# Substitutions in a minibinder against a DUF3805 domain-containing protein

Target sequence, from Reichenbachiellaceae: MIQKLFNFFKRPLKSEPIEYFTFPTGKSRIIFPRNWKMYAHKKGESTFTFFNKELDGILYASELTNKNPEYQYTRNKSLEINSENSPKLVNISKHGAVVYCKSDESANVTYKHFEIGLNQTLLQFTWMTPYPNDEKLNKEIELILGSAEIG

Starting binder sequence: MLEELLARLEKLKAEQKRAEEEFKEFRKSGDDDAKFFKGFVARYKYIESEVDEFLALIEKEEEKEEE

Here is the predicted structure of the unmutated complex.
């Protein structure tokens, strides 16, 4: 059951190998280990989808830029906005991040949300996986997130 | 607070749009396997509920700022 949900996202959509991904603004980037792919996207889309056939899950990534030049992201903003989801402060490599999870038991998946920001830029990652506590999967995701450069 | 919520809602709506496009691409492939269809519906409904939750947060924030 779980395998089929993630297999259908991989099966009908075109994808390309990815190693270096730069967000459309040109200011932020992430680096993928081997065997990761990015789904094809259309011009103007701001949410990007990545997967590795050997791993059970799909990674979504977005970059938000606050238009107010006086805005300064702090982790407290993420904590306040997501306060009902039991958010936690974690360190991922050099980044201070806010993490929270939401589970969909009907689909047997967990959405692990990661927020990492600097100045006016916020990177949001969502790891959609049936195995939220698998150490191998979590280490792979943290390696990707830890590679982030935030513009 | 309102500016932060509006920016996050814009991102959620972009995720909703992408989920709709992925479903449209699935339909174009000619694949009509009911299990794959249910998977797309489940993902779309999750994102829809996230949008609804953020709209409620924004309404509360707007009411506070109108005082």

The site lay on the target's strands, including Tyr60, Lys102 and His113, bordered by a helix carrying Ile81 and a loop carrying Lys42 and Glu45. The 67-residue binder laid two helices across it. All structures and binding effects were predicted computationally, not measured.

Each step modified the reference, the best design so far. Substitutions were carried forward only where stated.

## Step 1: arginine in place of Glu21

Binder Glu21, in the first helix, formed a salt bridge with target Lys42. When arginine was introduced, predicted binding improved, and this variant became the reference. Arg21 lay against Lys42 and paired with target Glu45, suggesting that a long, positive side chain could use both neighbours.

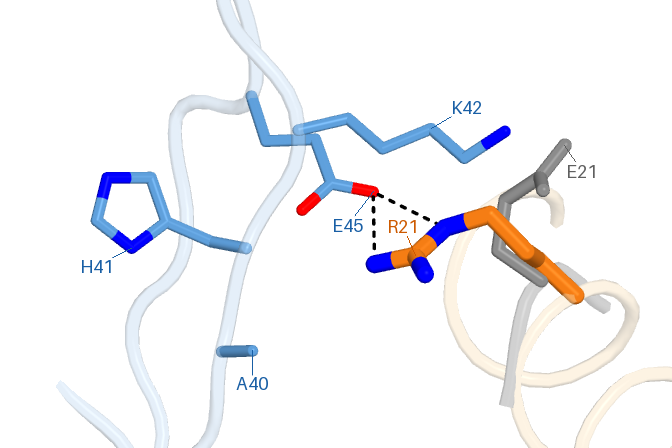
Arginine in place of Glu21 near target Lys42 and Glu45, with the old side chain gray, the new one orange and target residues blue. Only one of the repeated predictions is pictured each time, with dashes for its possible hydrogen bonds; a bond that most other predictions lack is treated as absent in the text.

## Step 2: glutamine in place of Glu25, proline in place of Glu50

Binder Glu25 grazed target Leu13 and Lys42, while Glu50, in the second helix, paired with target Lys102. With both replaced, binding was expected to fall sharply. No reliable pose emerged. Proline probably disrupted the helix besides removing a charge, though its effect was not isolated.

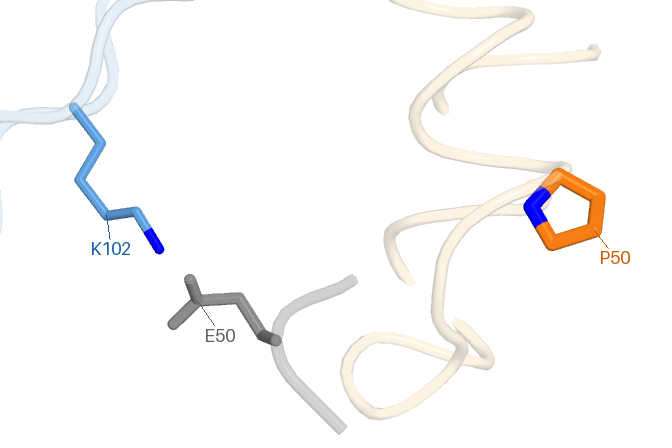
Proline in place of Glu50 near target Lys102, laid onto the earlier pose.

## Step 3: proline in place of Glu4

Binder Glu4 hydrogen-bonded to target Tyr71 and packed against it and Ile81. The prediction for proline was a large setback, with no dependable placement. Proline cannot supply that side-chain bond and may have distorted the start of the helix.

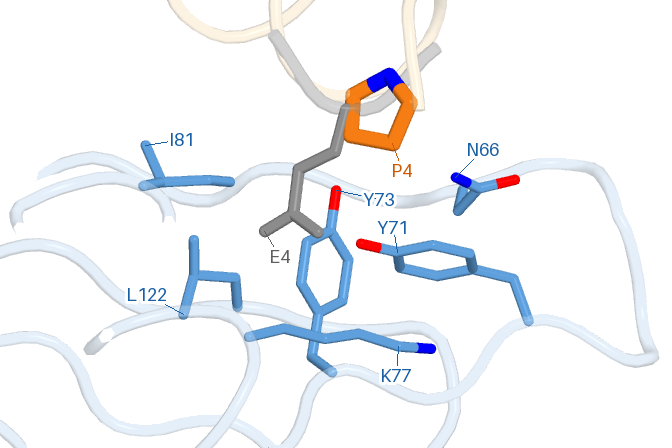
Proline in place of Glu4 near target Tyr71 and Ile81.

## Step 4: glutamine in place of Arg18, valine in place of Phe40

Binder Arg18 formed a salt bridge with target Glu45 and a hydrogen bond with Thr49; binder Phe40 had no consistent partner. When both substitutions were introduced, predicted binding weakened greatly and the pose became uncertain. Either lost polar contacts or valine's poor fit to helices could have contributed.

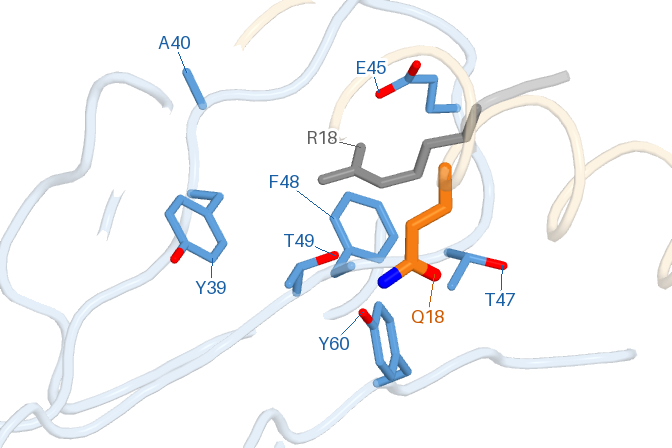
Glutamine in place of Arg18 near target Glu45 and Thr49, laid onto the earlier pose.

## Step 5: phenylalanine in place of Tyr46

Binder Tyr46, in the second helix, rested against target Lys102, Tyr111 and His113 and hydrogen-bonded to the histidine. With phenylalanine, binding was expected to drop steeply. No convincing complex formed. Only the hydroxyl had been removed, suggesting that its hydrogen bond helped anchor the ring.

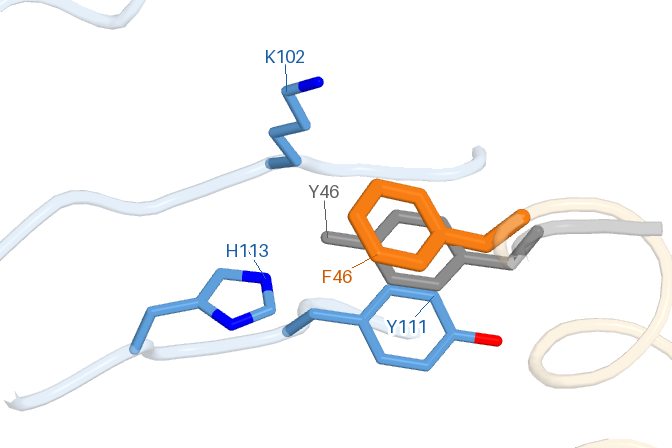
Phenylalanine in place of Tyr46 near target Lys102, Tyr111 and His113.

## Step 6: tyrosine in place of Asp33

Binder Asp33 sat in the loop between the helices, without lasting target contact. Tyrosine there was a major predicted setback and left the pose unresolved. Interface contacts did not explain this.

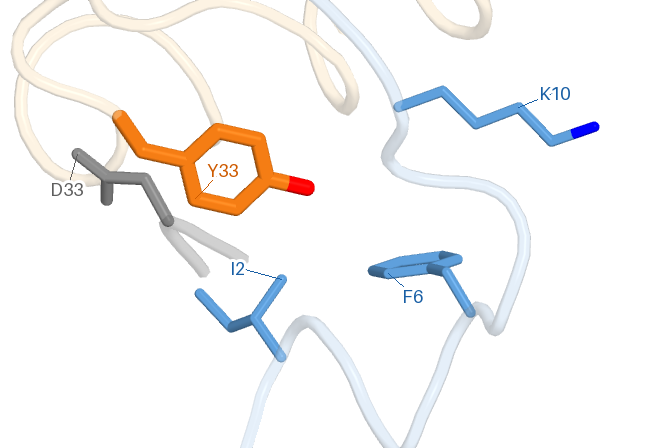
Tyrosine in place of Asp33 near target Ile2, Phe6 and Lys10.

## Step 7: phenylalanine in place of Arg8, asparagine in place of Glu25

Binder Arg8 leaned on target Ile81 and paired with Glu115, whereas binder Glu25 only brushed Leu13 and Lys42. When both were replaced, modelled binding was much weaker, with no settled pose. Losing the Glu115 salt bridge was a plausible cause, but the substitutions were not separated.

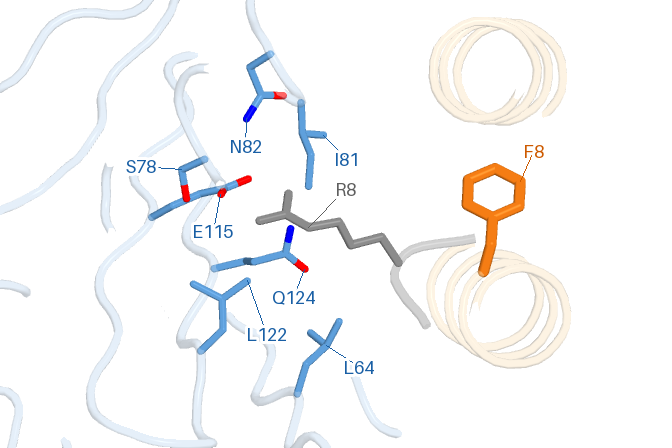
Phenylalanine in place of Arg8 near target Ile81 and Glu115, laid onto the earlier pose.

## Step 8: isoleucine in place of Asp33

The binder's loop aspartate had no regular partner on the target. With isoleucine, binding was expected to decrease greatly, and placement was unreliable. As with tyrosine, contacts offered no explanation; aspartate may have stabilized the turn into the second helix.

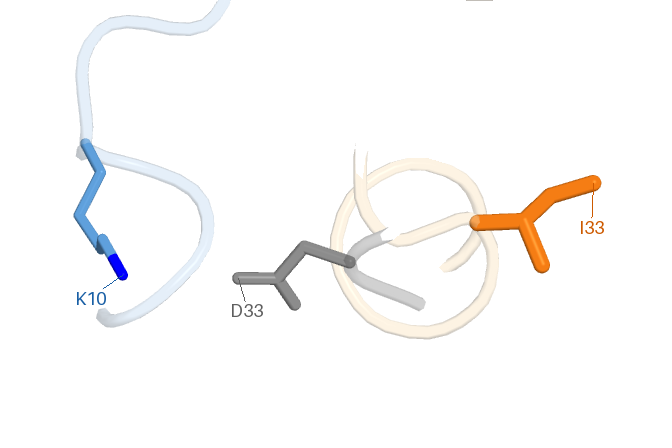
Isoleucine in place of Asp33 near target Lys10, laid onto the earlier pose.

## Step 9: tryptophan in place of Tyr46

Binder Tyr46 combined ring packing with its hydrogen bond to target His113. The computed verdict on tryptophan was a severe setback, without a trustworthy pose. Alongside phenylalanine, this suggested that aromatic character was insufficient without a suitably placed hydroxyl.

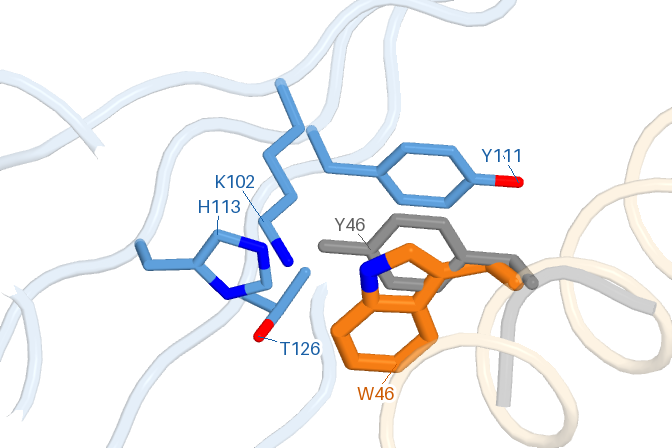
Tryptophan in place of Tyr46 near target Tyr111 and His113.

## Step 10: glutamine in place of Arg43, phenylalanine in place of Tyr46, aspartate in place of Glu50

Along the binder's second helix, Arg43 hydrogen-bonded to target Tyr60 and touched Met128, Tyr46 bonded to His113, and Glu50 paired with Lys102. When all were replaced, predicted binding fell heavily and no clear pose remained. Phenylalanine alone had done likewise, so the other substitutions could not be judged.

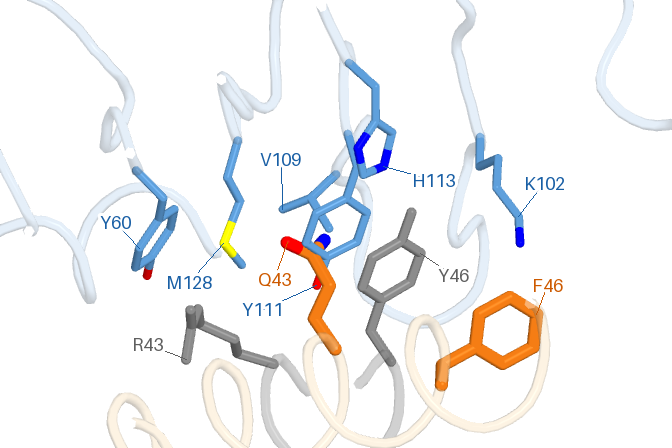
Glutamine in place of Arg43 and phenylalanine in place of Tyr46 near target Tyr60 and His113, laid onto the earlier pose.

## Step 11: isoleucine in place of Arg8, tyrosine in place of Lys11

Binder Arg8 paired with target Glu115; binder Lys11 lay against target Ser62 and Leu64 and hydrogen-bonded to Gln124. For this variant, binding was expected to decline markedly. Its position was indeterminate. Bulky, uncharged side chains may have suited these polar partners poorly, though neither substitution was tested alone.

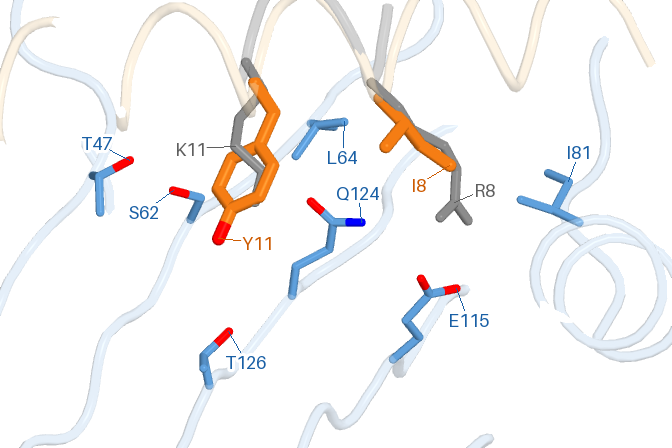
Isoleucine in place of Arg8 and tyrosine in place of Lys11 near target Glu115 and Gln124.

## Step 12: arginine in place of Glu22, serine in place of Asp33, methionine in place of Glu53

Binder Glu22 touched target Leu13, Asp33 lacked a steady contact, and binder Glu53 paired with target Lys102. The combination was a large predicted setback with no credible pose. Earlier results made the loss of Asp33 a suspect, without establishing the cause.

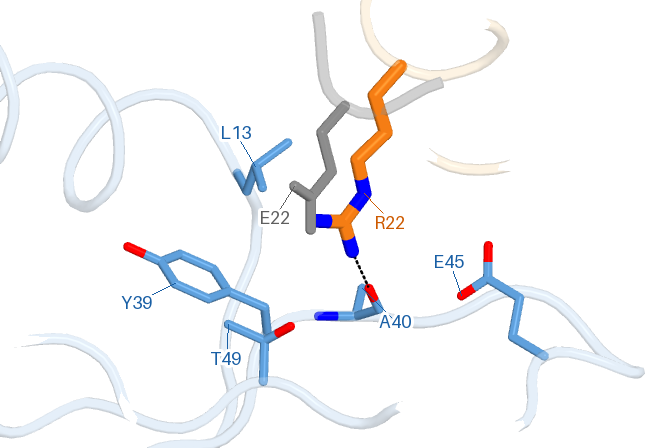
Arginine in place of Glu22 near target Leu13 and Glu45.

## Step 13: methionine in place of Glu4, asparagine in place of Lys38, lysine in place of Leu57

Binder Glu4 hydrogen-bonded to target Tyr71, while binder Lys38 and Leu57 skimmed target Leu5 and Ile81, respectively. When these substitutions were introduced, predicted binding weakened.

Met4 packed against target Tyr71, Lys77 and Ile81 without the hydrogen bond, and Asn38 found no stable partner. Lys57 bonded to the Ile81 backbone and paired with target Glu84, but binder Glu53 now lay near that same negative charge. Repulsion and the lost bond may have outweighed the gains.

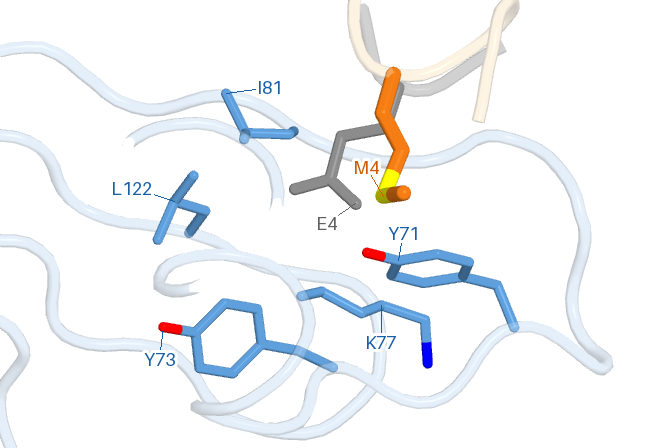
Methionine in place of Glu4 near target Tyr71, Lys77 and Ile81.

## Step 14: isoleucine in place of Leu5, glutamine in place of Arg43

Binder Leu5 packed against target Ile81, and binder Arg43 engaged Tyr60 and Met128. With both replaced, binding was expected to decrease sharply, and no firm pose was found. Glutamine may have been too short, or branched isoleucine awkward in the helix.

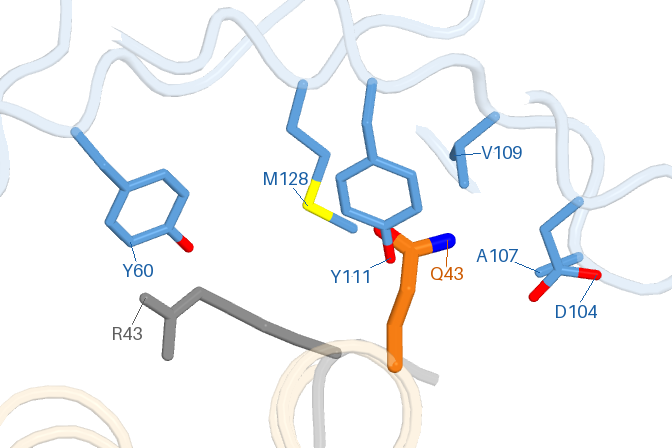
Glutamine in place of Arg43 near target Tyr60 and Met128, laid onto the earlier pose.

## Step 15: glutamate in place of Lys11, histidine in place of Arg18

Binder Lys11 contacted target Ser62, Leu64 and Gln124, while binder Arg18 engaged Glu45 and Thr49. The pair of substitutions was a large predicted improvement and became the reference.

Glu11 hydrogen-bonded to target Ser46. His18 packed against target Glu45 and Thr47 and bonded to the Thr47 backbone. Binder Glu15 switched its hydrogen bond from Thr47 to Ser62, Glu22 gained one to Thr49, and Arg21 settled against Glu45, while binder Phe36 left target Asn7 and Phe8. The first helix seemed to have found a better polar network, although neither substitution could be credited alone.

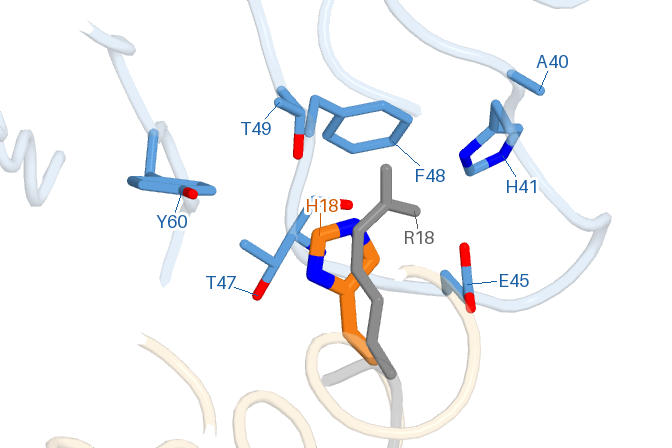
Histidine in place of Arg18 near target Glu45, Thr47 and Thr49.

## Step 16: isoleucine in place of Gly39, arginine in place of Lys45, arginine in place of Glu53

In the binder's second helix, Gly39 scarcely reached target Ile58, Tyr60 and Met128, Lys45 had no persistent contact, and Glu53 paired with Lys102. When all were replaced, predicted binding improved, making this the reference.

Ile39 packed against target Gly57, Ile58, Val109 and Met128, apparently filling a hydrophobic gap. Arg45 paired with target Asp104 and hydrogen-bonded to Ser106. Arg53 bonded to Asn82 and the Ile81 backbone and lay against Glu84. Binder Lys35, Lys38 and Ala42 gained contacts with target Asp56, Ala107 and Asp104, respectively. Ala42 lost its backbone bond to Tyr111, and Tyr46 its packing against Lys102 and His113. Better filling and charge matching probably contributed, but their shares were unknown.

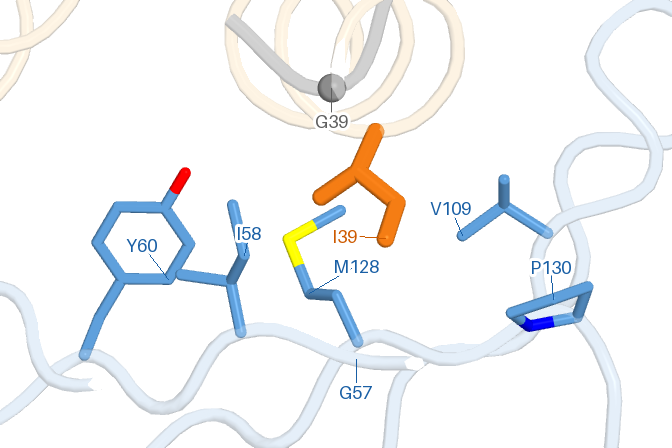
Isoleucine in place of Gly39 near target Ile58, Val109 and Met128.

## The resulting design

The best design carried Glu11, His18, Arg21, Ile39, Arg45 and Arg53. It had a confidently modelled interface and was predicted to bind far better than the start.

Final binder sequence: MLEELLARLEELKAEQKHAEREFKEFRKSGDDDAKFFKIFVARYRYIESEVDRFLALIEKEEEKEEE

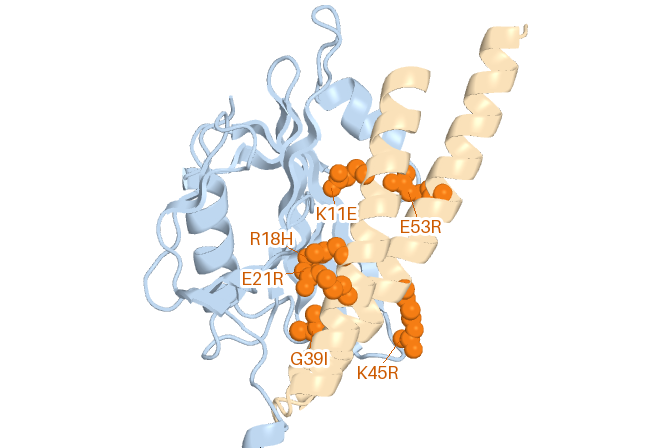
The final complex, with the target pale blue, the binder pale orange and side chains differing from the start as orange spheres.

## What the predictions favored

On the binder's first helix, the predictions favored arginine at 21 beside target Lys42 and Glu45, and Glu11 with His18 along target Ser46 and Thr47. Glu4 retained its bond to target Tyr71, and Arg8 its salt bridge to Glu115, while binder Leu5, Phe54 and Leu57 covered target Ile81.

On the second helix, the clearest preference was tyrosine at 46, whose hydroxyl finally reached target Tyr100 and His113. Arg43 stayed against target Tyr60 and Met128. Hydrophobic bulk at 39 and arginines at 45 and 53, facing target Asp104 and Glu84, were favored as a group.

The predictions argued against helical prolines, other aromatics at 46, and replacing Asp33 despite its lack of steady target contact. Changes at 8 and 43 also fared poorly, though only in combinations.